# Tuning a minibinder against a bacterial DUF493 protein

The target was a bacterial DUF493 domain-containing protein.

Target sequence: MSAEPRKPVIEYPCQWVYKVIGPDEAALREAVTQVVQDLPHTVALSNTSATGRYCCLNVELTVVDEEVRTSLYELLKNHPAVRIVL

Starting binder: SEATVELIDLIVTRMEQLIVINGYDELKALVAELRKRQRQLAKAARAGDKKATRKGARNFKRANHKIVKSGYLDIDEKQLNDIVDEVVRSN

In silico complex, binder last:
């Protein structure tokens, strides 16, 4: 169908936000440190679940190309502390 | 469990925020539908209604699949489906 949505074109370098969700804030912060390493970034606690069993960190940084953006996503997704990344 | 229901609420909230951050107006209707299905799933699960919970899970997964297929967001569909299935199993 000609009306299917097209994947958006991302122009690099750009500011990107990962939303990293898991049950243990300290472990999530350590996971972000391990994945992002010395790339300049900010990390902020965004929301927690109503019972406090899950929290979300906003991880924001400049990604220089699609390889960096997708590599960081995959590393976060596969880290044991991370329940899900968006 | 209730923790898992709340996790799904949190995930949808983060998706709503991402479409605003990135200006993905094209996804607004799809994400609104996902939120509707999340609320129906949460209501069914909290009521202990096993049949409605299974239906809600299917509807949520279908709504999410359309978002995944759009390619706008990086979402691990299997991972999210597994989380939704936890709600069904705990009910």
């Amino acid at each position: 169908m000609s009306a299917e949505p097209r994947k958006p074109v991302i122009e690099y370098p750009c500011q990107w936000v990962y939303k990293v969700i898991g049950p243990d804030e300290a472990a999530l912060r350590e996971a972000v440190t391990q994945v992002v390493q010395d790339l300049p970034h900010t990390v902020a606690l965004s929301n927690t679940s109503a019972t406090g069993r899950y929290c979300c960190l906003n991880v924001e940084l400049t990604v220089v190309d699609e390889e960096v953006r997708t590599s960081l996503y995959e590393l976060l997704k596969n880290h044991p502390a991370v329940r899900i990344v968006l | 469990s209730e923790a898992t229901v709340e996790l799904i609420d949190l995930i949808v909230t983060r998706m709503e925020q991402l479409i605003v951050i990135n200006g993905y107006d094209e996804l607004k209707a799809l994400v609104a539908e996902l939120r509707k299905r999340q609320r129906q799933l949460a209501k069914a699960a909290r009521a202990g209604d096993k049949k409605a919970t299974r239906k809600g899970a299917r509807n949520f997964k279908r709504a999410n699949h359309k978002i995944v297929k759009s390619g706008y967001l990086d979402i691990d569909e299997k991972q999210l489906n597994d989380i939704v299935d936890e709600v069904v199993r705990s009910n």

All structures and binding changes here came from computational predictions rather than measurements.

## 1. L7Q

Leu7, in the binder's first helix, rested against the target's Tyr54. Given L7Q, the variant was expected to fall far short of the starting design in binding. Gln7 still touched Tyr54 and hydrogen-bonded to the target's Arg83, but that bond probably could not repay the loss of a hydrophobic side chain beside the ring. The starting design remained the incumbent, the best design so far.

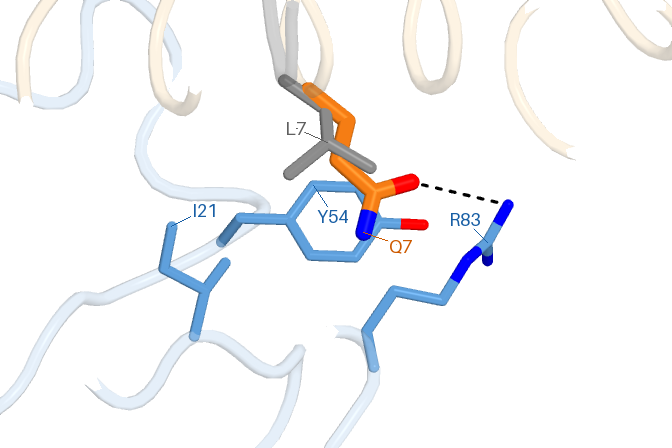
L7Q, with the old side chain in gray, the new one in orange, and target residues Ile21, Tyr54 and Arg83 in blue. In every panel, a dashed line is a polar contact in that particular model; the discussion ignores those that don't recur across predictions.

## 2. L7M

L7M replaced the same leucine beside target Tyr54 with a flexible hydrophobic residue. Predicted binding was worse than the incumbent's. Met7 reached both Tyr54 and Arg83 on the target, while binder Gln79 lost its hydrogen bond to the Arg83 backbone. Leucine's compact, branched shape seemed to matter along with its hydrophobicity.

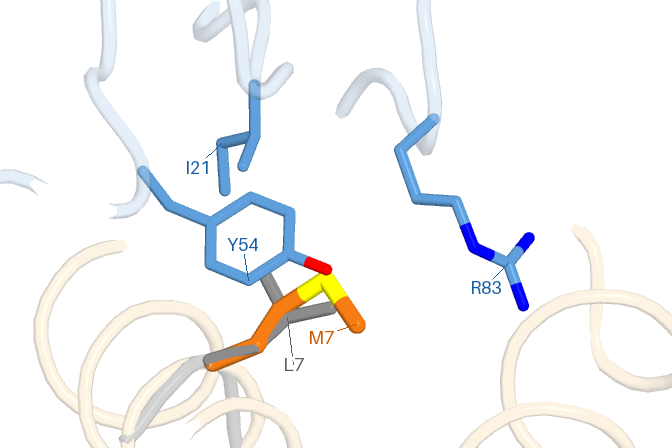
L7M beside target residues Ile21, Tyr54 and Arg83.

## 3. Y72Q

Tyr72, in a binder loop, lay against the target's Pro8. Following Y72Q, the binder was predicted to hold the target less tightly. Gln72 kept the proline contact, but binder Gln17 and Gln79 lost interactions elsewhere. Aromatic rings stack well on proline, and glutamine was probably a poorer partner.

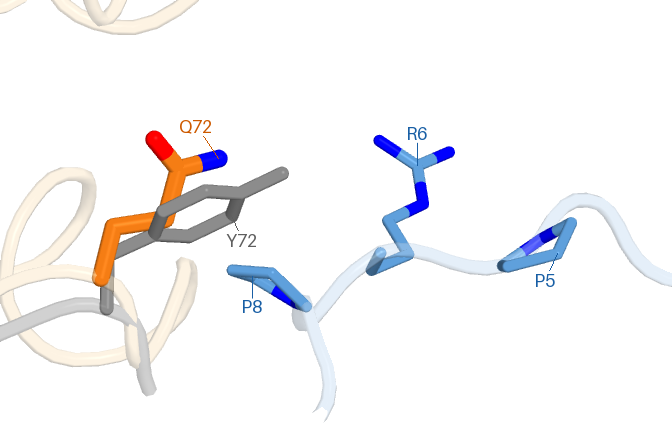
Y72Q with the target's Pro5, Arg6 and Pro8.

## 4. E6Q

Glu6, in the binder's first helix, touched target Ala50 and Thr51, hydrogen-bonding to the threonine's side chain and backbone. With E6Q, the variant was expected to surpass the incumbent in binding, and it took over that role. Gln6 preserved those contacts and added a hydrogen bond to the Ala50 backbone. Unlike a carboxylate, an amide can donate a hydrogen bond, which may explain the gain.

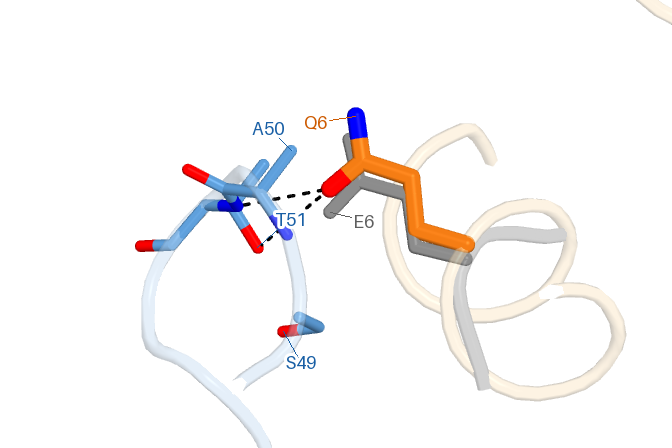
E6Q next to target residues Ser49, Ala50 and Thr51.

## 5. D76L

The binder's loop residue Asp76 formed a salt bridge with target Lys77, and its backbone hydrogen-bonded to target Tyr73. Computed binding after D76L was far worse than the incumbent's. The variant could not be placed reliably on the target, leaving no contacts to interpret. One possibility is that this loop position tolerated a bulky hydrophobic side chain poorly.

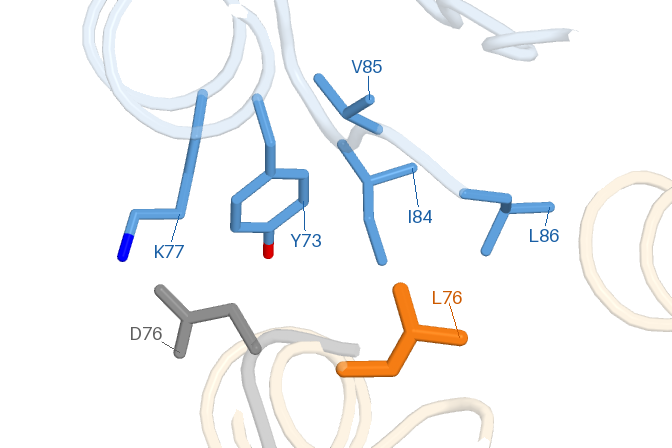
D76L with the target's Tyr73, Lys77, Ile84, Val85 and Leu86.

## 6. L18W

Leu18, in the binder's first helix, nestled against target Lys19 and Leu86. Following L18W, the binder was predicted to bind far less tightly. Trp18 touched Lys19 but no longer Leu86, and the hydrogen bond from binder Gln17 to Lys19 disappeared. The large ring probably could not fit where leucine had.

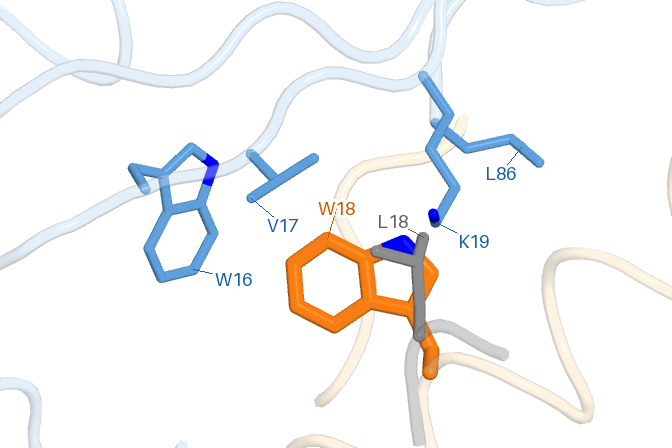
L18W among target residues Trp16, Val17, Lys19 and Leu86.

## 7. D74L

Asp74, in the binder's loop, made a salt bridge with target Arg69 and leaned on target Tyr73. Given D74L, the variant was expected to trail the incumbent in binding. Leu74 retained only the tyrosine contact, while contacts elsewhere were both gained and lost. The missing charge pair was the likeliest cause.

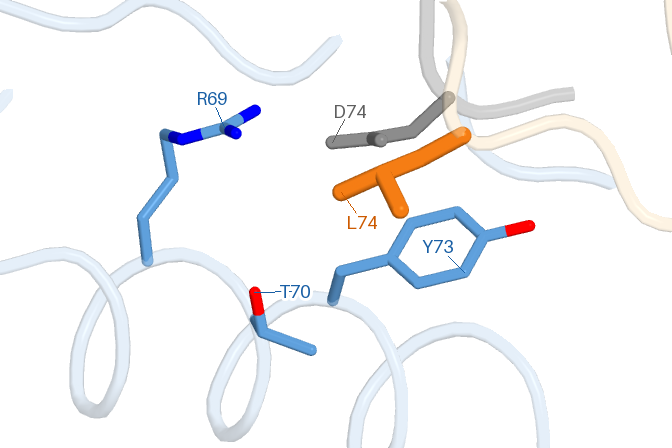
D74L near the target's Arg69, Thr70 and Tyr73.

## 8. D76S

D76S put serine in place of the binder aspartate that paired with target Lys77 and bonded through its backbone to target Tyr73. Modelled binding was on par with that of the incumbent, which stayed in place. Ser76 kept the backbone bond and still touched Lys77. The salt bridge therefore looked dispensable, and the contrast with leucine suggested that being small and polar mattered more.

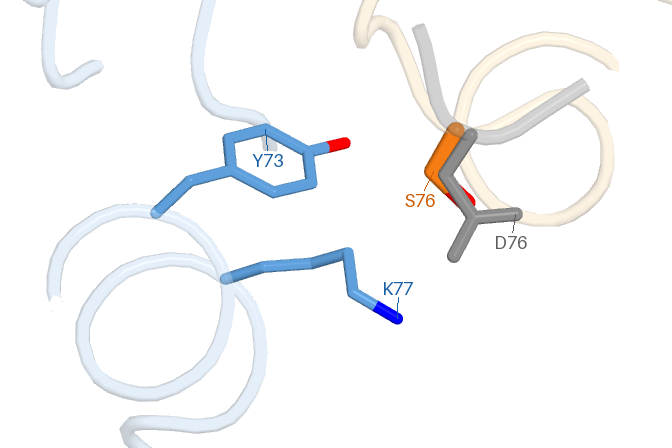
D76S beside target residues Tyr73 and Lys77.

## 9. G71W

Gly71, in the binder's loop, only grazed the target's Lys7. Following G71W, the binder was predicted to bind less tightly. Trp71 reached target Arg6, which also gained a salt bridge with binder Glu26, but binder Tyr72 lost its hydrogen bond to the Arg6 backbone. Replacing a flexible glycine may have disturbed the loop more than the new contacts helped.

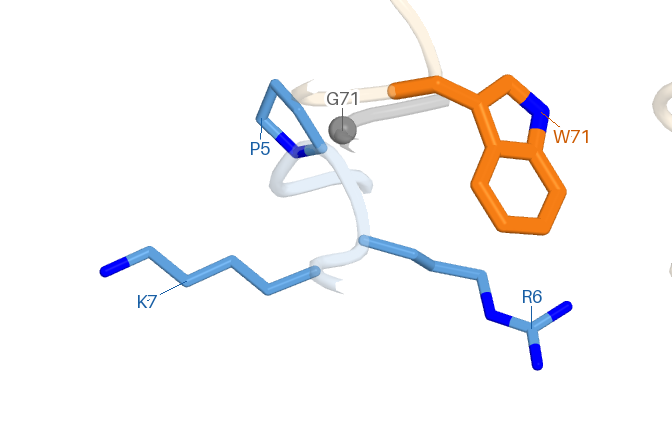
G71W with the target's Pro5, Arg6 and Lys7.

## 10. L18A

L18A shortened the binder leucine that lay against target Lys19 and Leu86. The variant was expected to fall far below the incumbent in binding. Ala18 made no lasting contact with the target, and binder Gln17 again lost its bond to Lys19. Together with the tryptophan result, this suggested a site sized for a medium hydrophobic side chain.

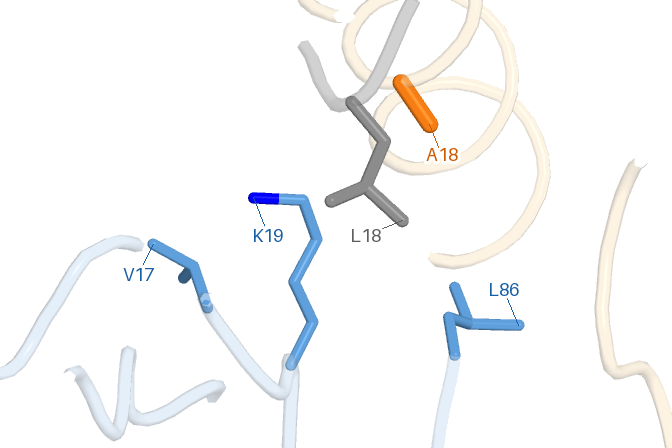
L18A with target residues Val17, Lys19 and Leu86.

## 11. N22R

Asn22, late in the binder's first helix, had no consistent contact with the target. Predicted binding after N22R was better than the incumbent's, so the substitution was carried forward alongside E6Q. Arg22 lay against target Trp16, and binder Arg14 traded some contacts for others, including a hydrogen bond to the target's Val17 backbone. Arginine's reach and its tendency to stack on aromatic rings plausibly extended the interface.

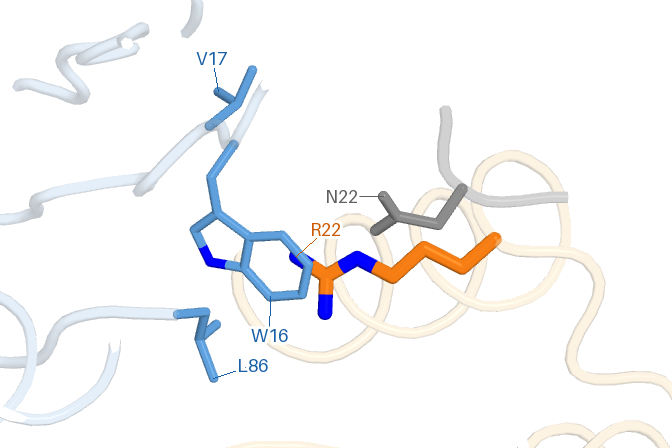
N22R alongside the target's Trp16, Val17 and Leu86.

## 12. D74Y

D74Y replaced the binder aspartate that paired with target Arg69 and touched target Tyr73. The resulting binder was predicted to bind less tightly than the new incumbent. Tyr74 spread across Trp16, Arg69 and Tyr73 on the target, and its backbone hydrogen-bonded to Tyr73. As with leucine, however, the salt bridge was gone, and broader packing apparently did not compensate.

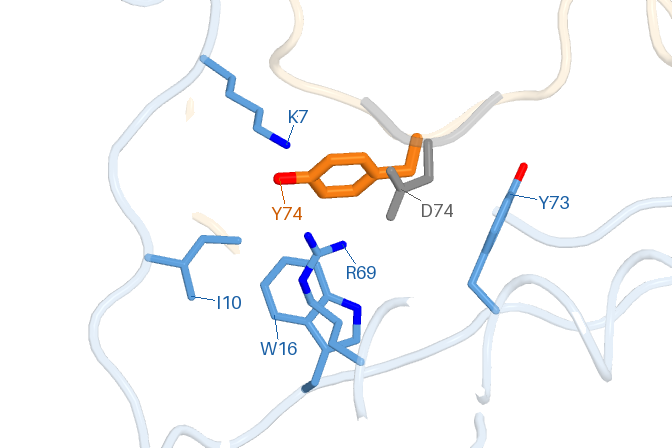
D74Y among target residues including Trp16, Arg69 and Tyr73.

## 13. R14E

Arg14, midway along the binder's first helix, bonded to the target's Val17 backbone and touched its Leu86 and positively charged Lys19. Given R14E, the variant was expected to outdo the incumbent in binding, and it became the new one.

Glu14 formed a salt bridge with Lys19, hydrogen-bonded to target Ser46 and Asn47, and sat against target Ile21 and Cys56. Binder Leu10 and Met15 also gained packing contacts. Turning repulsion between like charges into attraction was the most likely source of the improvement.

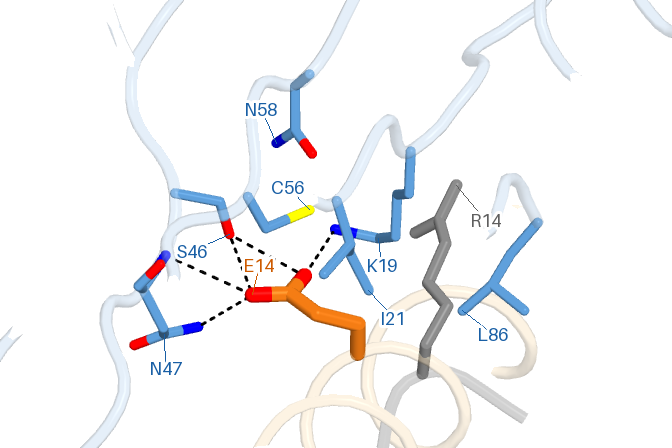
R14E with target residues including Lys19, Ile21, Ser46, Asn47 and Cys56.

## 14. S70N

Ser70, in the binder's third helix, brushed the target's Pro5, Arg6 and Lys7. Computed binding after S70N was about level with the incumbent's, and the substitution was not kept. Asn70 only skimmed Arg6 and Lys7, so this exchange of polar residues was probably too peripheral to matter.

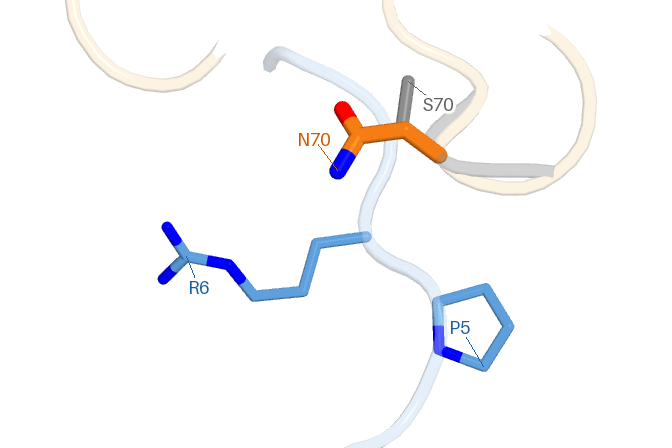
S70N near the target's Pro5 and Arg6.

## 15. I83F

Ile83, in the binder's fourth helix, rested on the target's Arg83. Following I83F, the binder was predicted to bind about as tightly as the incumbent, which was retained. Phe83 touched target Ile84 as well as Arg83, but binder Ala3, Gln17 and Asp76 lost interactions. The gains and losses may have cancelled.

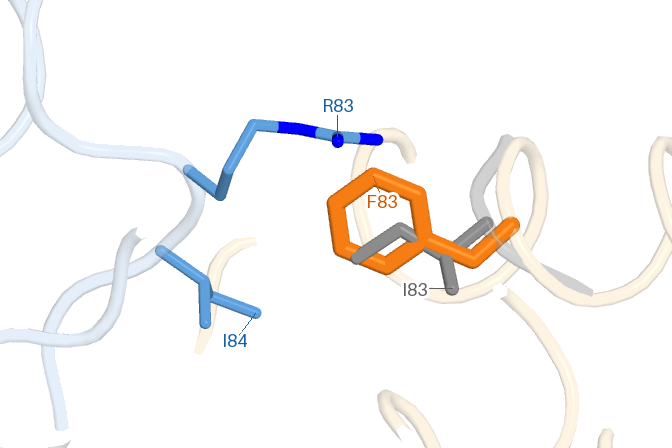
I83F beside target residues Arg83 and Ile84.

## 16. L10W

Leu10, in the binder's first helix, sat among target Asn47, Thr48, Tyr54 and Cys55. With L10W, the variant was expected to lag far behind the incumbent in binding. Trp10 kept those neighbors and added target Ile21, Ser49 and Cys56, but binder Gln6 lost its packing against target Ala50 and its hydrogen bonds to Thr51. The larger ring probably pushed that part of the helix away from the target's loop.

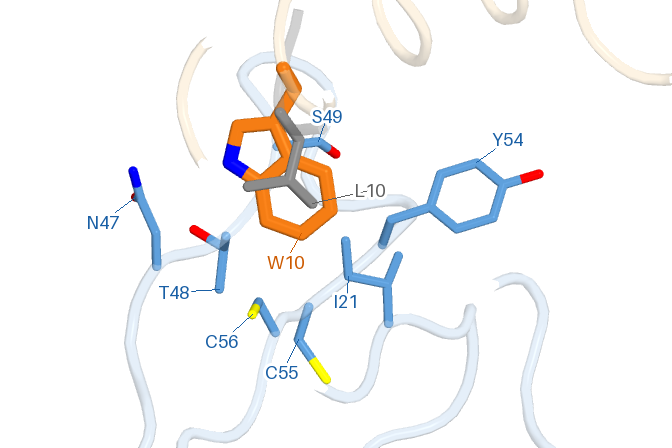
L10W amid target residues including Asn47, Thr48, Tyr54 and Cys55.

## What this target wants

The best design combined E6Q, N22R and R14E. It was predicted to bind far better than the starting design, and its interface was modelled with confidence.

Final binder: SEATVQLIDLIVTEMEQLIVIRGYDELKALVAELRKRQRQLAKAARAGDKKATRKGARNFKRANHKIVKSGYLDIDEKQLNDIVDEVVRSN

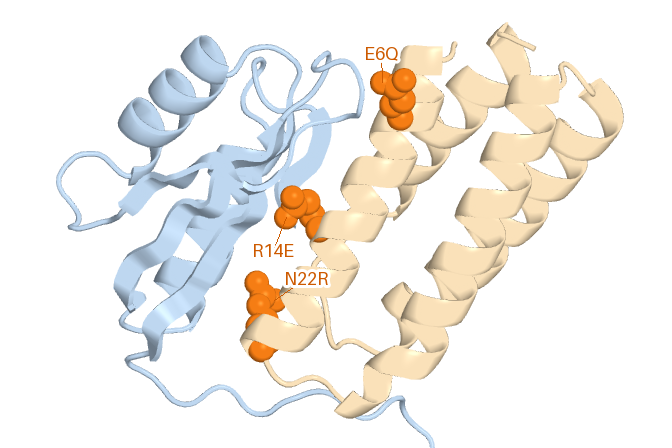
The final complex, with the target in pale blue, the binder in pale orange, and the side chains changed from the start as orange spheres.

The predictions favored an interface carried largely by the binder's first helix, with closely fitting leucines: Leu7 and Leu10 against target Tyr54, and Leu18 against target Lys19 and Leu86. Around them, they favored an amide at position 6 for the target's Ala50 and Thr51, an acid at 14 for its Lys19, and an arginine at 22 to reach its Trp16.

In the binder's loop, they favored glycine at 71, an aromatic ring at 72 against target Pro8, an acid at 74 opposite target Arg69, and a small polar residue at 76. Binder positions 70 and 83 accepted the substitutions tried without clear benefit.

The predictions argued against tryptophan at binder positions 10, 18 or 71, glutamine or methionine at 7, alanine at 18 and leucine at 76. They also disfavored removing the charge at 74 or leaving a positive charge beside target Lys19. Overall, they rewarded matching size and charge more reliably than touching more of the target.